The starting design is an 81-residue minibinder with four helices, set against a GST N-terminal domain-containing protein from Chaetothyriales. All structures and binding effects described here are computed, not measured.

Target sequence: MSSGAKPLVVHHLQYSQSERIPWLLHELRLQGHQIPYKLVLHQRAPLFSPPDLAKLHPMHAAPVVQVGDLTLAESGAIIEYIVDVYASGALKLRPGDSGYEKYIYWWHWANSNLQPVIMRCATLRHLNLPDDNPVKKSTLERLAIALGHLDKHLEQNVWLAGDVAAVLGF

Starting design: SDDDDDEEAEELASELTSLLGESVAEKSNFELHQKMKTALLEYQKKHKKNFKKLFEKLIEELSDEELSAFYGIFFNTFFPF

Here is the predicted structure of the unmutated complex.
Amino acid sequence: MSSGAKPLVVHHLQYSQSERIPWLLHELRLQGHQIPYKLVLHQRAPLFSPPDLAKLHPMHAAPVVQVGDLTLAESGAIIEYIVDVYASGALKLRPGDSGYEKYIYWWHWANSNLQPVIMRCATLRHLNLPDDNPVKKSTLERLAIALGHLDKHLEQNVWLAGDVAAVLGF
Amino acid sequence: SDDDDDEEAEELASELTSLLGESVAEKSNFELHQKMKTALLEYQKKHKKNFKKLFEKLIEELSDEELSAFYGIFFNTFFPF
């Protein structure tokens, strides 16, 4: 499966979460996983993804990775794909590894809870709602819950995944 | 004190905002990413539980696009993948 002969084409958007992908590839190289890839840089349009990026995937968003006929989006999915296919599962845990359940919780929590609530609050701020507006209050309460959860965890752990990062060699 | 912690969060937010403005879409941005990672780790060591204040400042100061980029760097700093 993993012969990995086909090159990765990484579509990266300026000023976006797609920074995770070039950074992953650099980190893997430092750990001995030389993964050939082409970086296609897209400049951010004022309000929208540029047309050449937007047409690659129905969500019109970065990052997008292409390998042969495969087009894959979602930065978390792309990271898992690269690690599993090109790096033999380096830097991640598998079912049965000590700490696996906490690892998958924080992985999914960060991508599905923390990131969206941050962006929702940022978007909502543009509406200049009064402080007593119930949508504003509810949204800020969700943010406070998420950030409190993060703060409490990072008070006792250097990494979001806790002791697992030390086992992975990070 | 809380006032000192707020000032430190504001200073880090200003530093990160400046670094994001220096971020270019060139392949050689690894050094800027390492600077931001180092700043975040040093902040964590000093404050341990004040990322709430930091994010609140960044949400106010950054564009939505810059905040998205910052979140990616933050995630990579504290989650080993």
């Amino acid at each position: 499966m993993s012969s990995g002969a086909k090159p990765l084409v990484v579509h990266h958007l300026q000023y976006s979460q797609s920074e995770r992908i070039p950074w992953l590839l650099h980190e893997l190289r430092l750990q001995g996983h030389q993964i050939p890839y082409k970086l296609v840089l897209h400049q951010r349009a004022p309000l929208f993804s540029p047309p050449d990026l937007a047409k690659l995937h129905p969500m019109h968003a970065a990052p997008v990775v292409q390998v042969g006929d495969l087009t894959l989006a979602e930065s978390g999915a792309i990271i898992e794909y690269i690690v599993d296919v090109y790096a033999s599962g380096a830097l991640k845990l598998r079912p049965g590894d000590s700490g696996y359940e906490k690892y998958i919780y924080w992985w999914h929590w960060a991508n599905s809870n923390l990131q969206p609530v941050i962006m929702r609050c940022a978007t909502l701020r543009h509406l200049n709602l009064p402080d007593d507006n119930p949508v504003k209050k509810s949204t800020l309460e969700r943010l406070a819950i998420a950030l409190g959860h993060l703060d409490k965890h990072l008070e006792q752990n250097v990494w979001l995944a806790g002791d697992v990062a030390a086992v992975l060699g990070f | 004190s809380d006032d000192d912690d707020d000032e430190e969060a504001e200073e880090l937010a200003s530093e990160l905002t400046s670094l994001l403005g220096e971020s270019v879409a060139e392949k050689s941005n690894f050094e800027l990413h390492q600077k931001m990672k180092t700043a975040l780790l040093e902040y964590q060591k000093k404050h341990k539980k004040n990322f709430k204040k930091l994010f609140e400042k960044l949400i106010e100061e950054l564009s939505d696009e810059e905040l998205s980029a910052f979140y990616g760097i933050f995630f990579n700093t504290f989650f080993p993948f």

Helix 4 supplies much of the interface: its Y71, F75 and F79 lie along the target's W106 to I118, and the terminal F81 reaches target L24, I79 and L91. Helix 3 meets target I118 and L147, while helix 2 covers target W23. Below, residues belong to the binder unless marked as the target's.

## Mutant 1

F51L, L62Q, F75Y and F79Y are together predicted to be neutral. In helix 4, Y75 keeps the contacts with target R20, W107 and A110, suggesting room for a hydroxyl, while Y79 loses target W107 and A161. In helix 3, L51 retains a backbone hydrogen bond to target D151, and loop residue Q62 gains one to target R125. The start remains the working design, on which each mutant is built.

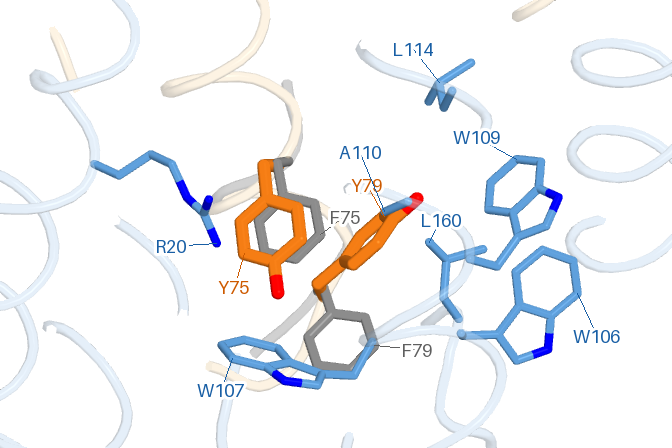
F79Y and F75Y near target R20, W106 and W107, with old side chains gray, new ones orange and target residues blue. These views use one predicted model apiece and draw its polar contacts as dashes; the discussion ignores those that don't recur across predictions.

## Mutant 2

F51R with A69L comes out level in the prediction and is not kept. R51 forms a salt bridge with target D151 and still touches target L154, probably through its aliphatic stem. L69 reaches from helix 4 to target E19. Lost contacts elsewhere, including K37 with target W23, may offset these gains.

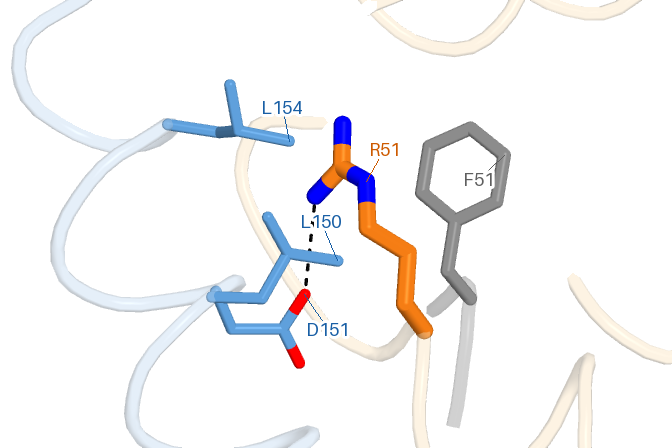
F51R beside target L150, D151 and L154.

## Mutant 3

L20R and F81L are predicted to impair binding and are dropped. R20 gives helix 1 a contact with target Y15. L81 gives up target L24, E27 and L91, plus a hydrogen bond to target Y103, and shifts toward target V83 and W107. Leucine may fill the original site less well than a ring.

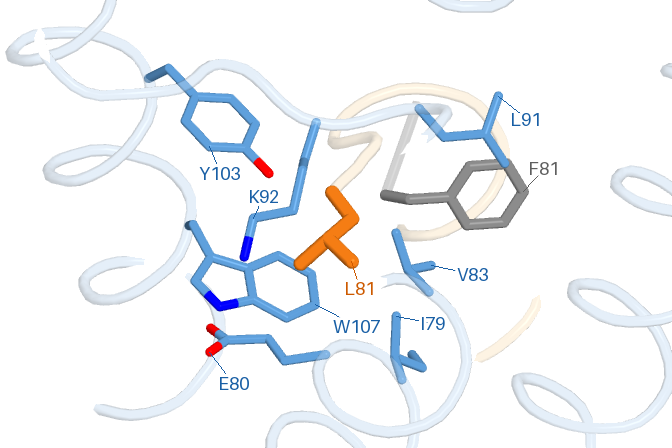
F81L among target I79, V83, L91 and W107.

## Mutant 4

With K48E and F74H, the modelled interaction gets weaker, so neither stays. Loop residue 48 loses its backbone hydrogen bond to target E155 and puts one acid beside another. In helix 4, F74 rested against target L150, whereas the more polar histidine finds no steady partner. Either change could be responsible.

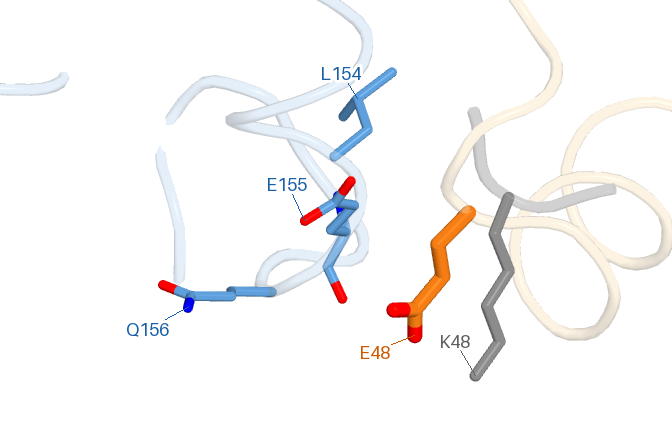
K48E near target L154, E155 and Q156.

## Mutant 5

Q44F plus I59L scores below the working design in the prediction. Phenylalanine cannot make the hydrogen bonds that tied Q44, in helix 2, to the target backbone at L154 and N157. In helix 3, L59 touches target C121 but leaves target I118 and L143, so side-chain shape may also matter.

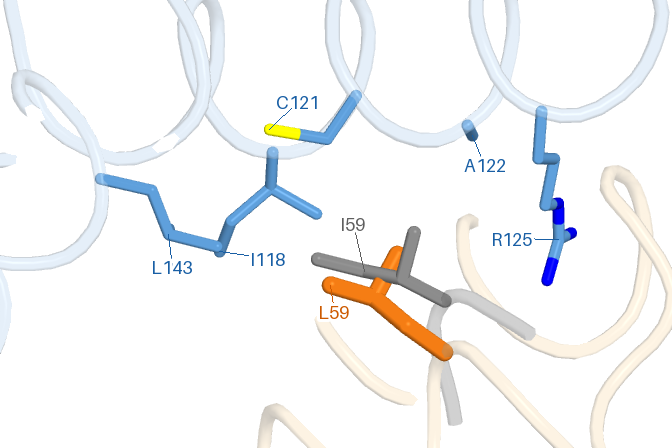
I59L with target I118, C121, A122 and L143.

## Mutant 6

L12A, L32A, M36Q and E61K leave predicted binding about the same and are set aside. These positions in the first three helices had no steady target contact, and afterward only Q36 grazes target W23, which plausibly explains the indifference.

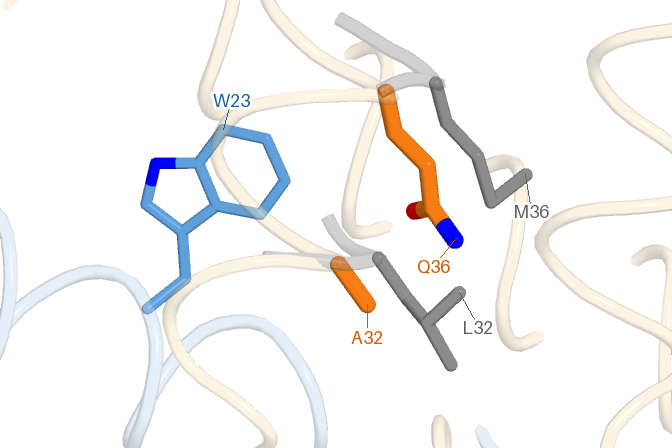
M36Q and L32A near target W23.

## Mutant 7

The pair A25N and K52S is predicted to be neutral and is not retained. Position 25, in helix 1, stays off the interface. In helix 3, the short serine loses lysine's contact with target A144 but adds hydrogen bonds to target D151 and the target backbone at L147, apparently an even trade.

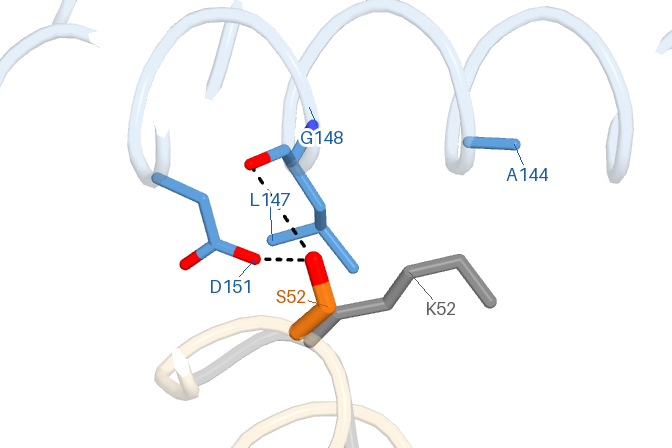
K52S beside target A144, L147 and D151.

## Mutant 8

K49F with P80R comes out behind in the prediction and is discarded. Loop residue 49 loses its positive charge near target D151 and E155, and now touches only the latter. At the end of helix 4, P80 met target A165, L168 and F170, while arginine meets only target W159. A charge probably suits these hydrophobic surroundings poorly.

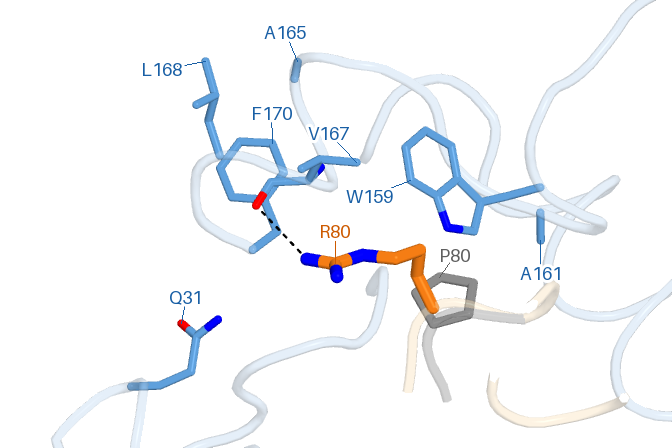
P80R near target W159, A165, L168 and F170.

## Mutant 9

G72A and P80M are predicted to be beneficial, and both enter the working design. Glycine only skimmed target Q17 and R20, but alanine's methyl settles against target Q17, E19 and R20. Alanine also generally favors a helix. M80 moves to a different hydrophobic patch, target I79 and L91, while F81 leaves target L24 and I79 and gains target W159. Better filling of both sites is a plausible cause, though neither mutation is tested alone.

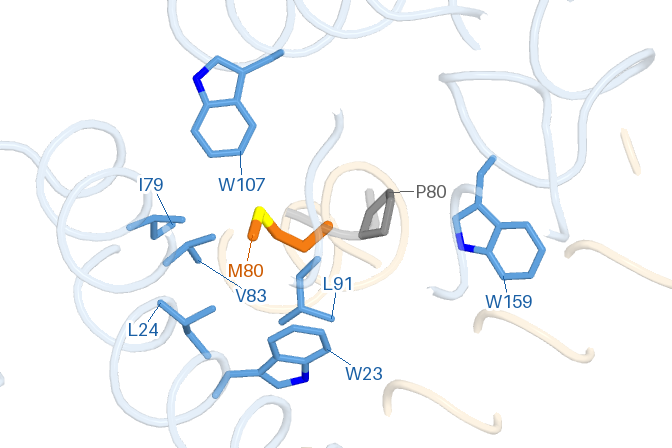
P80M among target I79, L91, W107 and W159.

## Mutant 10

Combining N50S, F51M, F79Y and F81W is predicted to be deleterious, and none is kept. Loop residue 50 stays marginal, and M51 loses target L154. Y79 gains a hydrogen bond to the target backbone at Y103, but W81 abandons target L91 and its neighbors for target E27 and F170. The indole may be too bulky for the earlier position.

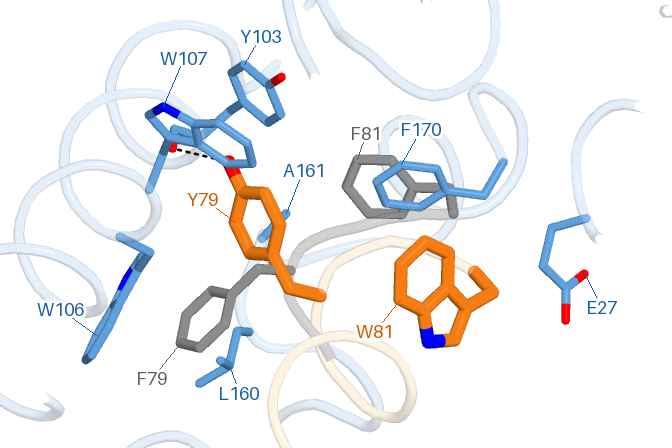
F81W and F79Y with target E27, Y103, W106 and F170.

## Mutant 11

V24T and L62M make the modelled interaction stronger and are carried forward. In helix 1, T24 exchanges contact with target Y15 for a glancing approach to target Q14, while M62 keeps the backbone hydrogen bond to target R125. These contacts do not explain the gain, although nearby D64 and S68 now meet target A122 and M119, respectively.

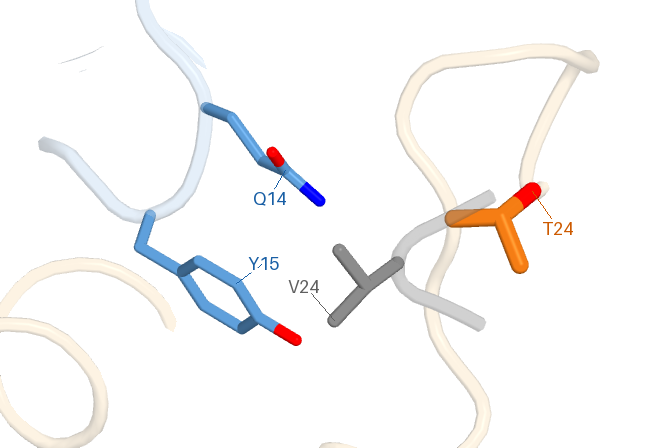
V24T beside target Q14 and Y15.

## Mutant 12

In the prediction, F74L with F81Y scores below the working design. L74 loses target L150, as histidine did, suggesting that phenylalanine's reach matters. Y81 keeps its backbone hydrogen bond with target L91 and gains target L24, but loses target K92, L93, Y103 and L160.

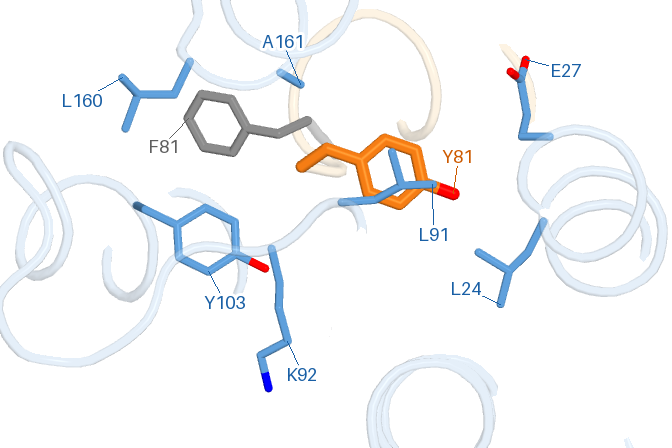
F81Y among target L24, L91, K92 and Y103.

## Mutant 13

N50H and N76H leave the modelled interaction essentially unchanged and are not adopted. In helix 4, H76 preserves the hydrogen bond to the target backbone at R20 and adds contacts with target R20, W23 and L24. H50 loses a backbone hydrogen bond to target D151, perhaps cancelling any benefit.

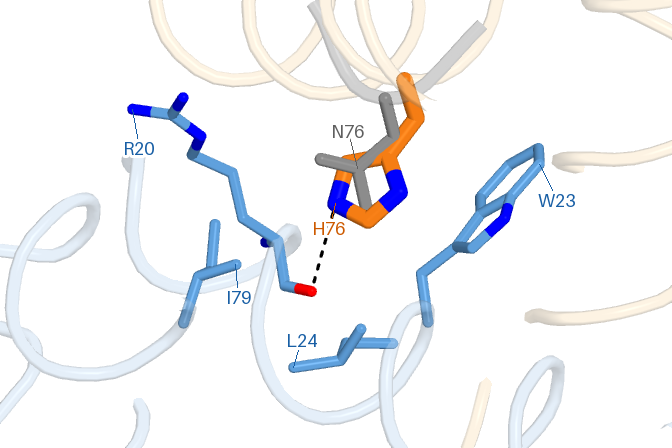
N76H near target R20, W23 and L24.

## Mutant 14

D6E, E26K, L32P and E61K are predicted to improve binding and join the working design. None steadily touches the target before or after, so direct contacts offer no explanation. Elsewhere, F30 gains target P22 and W23. Proline might adjust helix 2, or the reduced negative charge might help, but E61K also appeared in a neutral mutant.

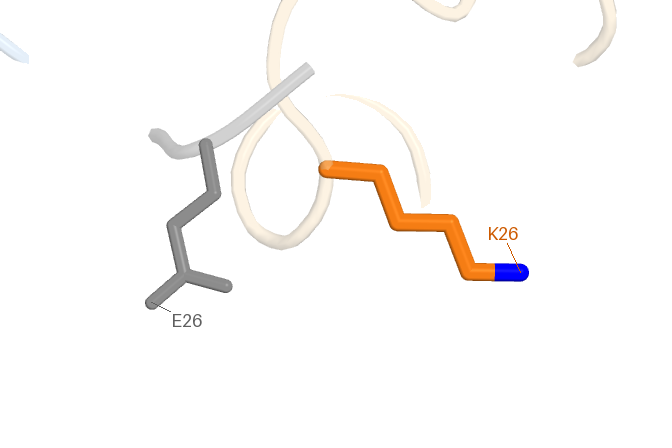
E26K, with the old binder laid onto the new pose and no target residue close enough to draw.

## Mutant 15

D64T, E65A, I73S and T77W, all in helix 4, come out behind in the prediction and are dropped. D64 made a salt bridge with target R125 and a hydrogen bond to target H126, whereas threonine touches only target M119. A65 and S73 keep their partners, target R44 and W23, and W77 merely brushes target W159. The lost charge pair is a likely cause, though it is not isolated.

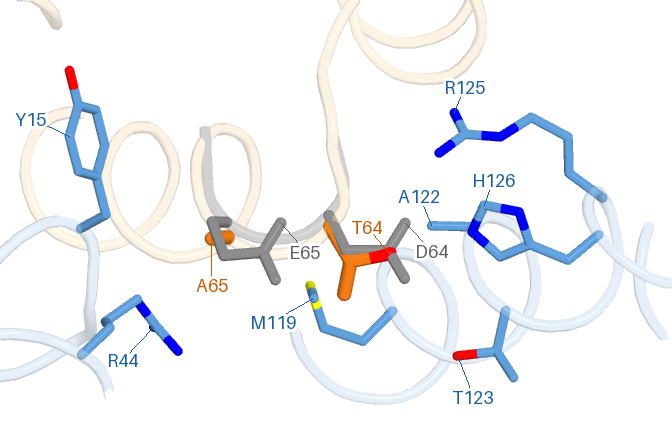
D64T and E65A with target R44, M119, R125 and H126.

## The final design

Mutant 14 is the best overall: SDDDDEEEAEELASELTSLLGESTAKKSNFEPHQKMKTALLEYQKKHKKNFKKLFEKLIEKMSDEELSAFYAIFFNTFFMF

It carries D6E, V24T, E26K, L32P, E61K, L62M, G72A and P80M. It comes out far ahead of the start in the prediction, with a confidently modelled interface.

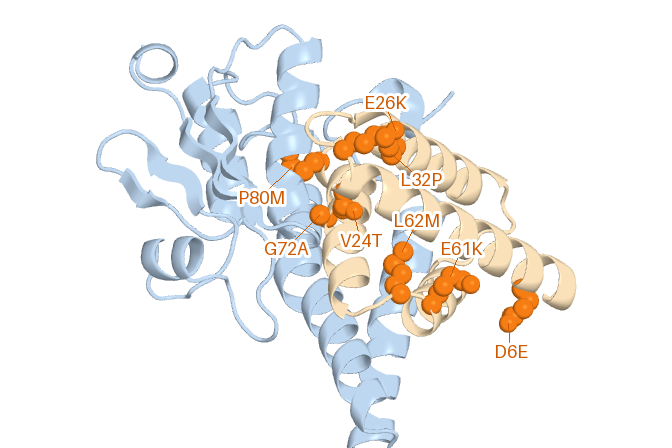
The final complex, with the target pale blue, the binder pale orange and side chains that differ from the start as orange spheres.

## What this target wants

The predictions favor an aromatic face on helix 4, with Y71, F74, F75 and F79 against the target surface around W106, W107, A110, L114 and L150. They also favor small, nonpolar A72 by target Q17 and R20, together with flexible, hydrophobic M80 by target I79 and L91. F30 and H33 cover target W23, and F55 meets target I118 and L147. Polar anchors complete the interface: acidic D64 at target R125 and H126, and the amide of Q44 at the target backbone.

Because mutations came in groups, the cautions are inferences. Positions 51, 52 and 76 appear to tolerate some change. The predictions favor keeping phenylalanine at 74 and 81 and isoleucine at 59, and avoiding arginine at 80, an acid at 48 beside target E155, or loss of the polar anchors at 44 and 64.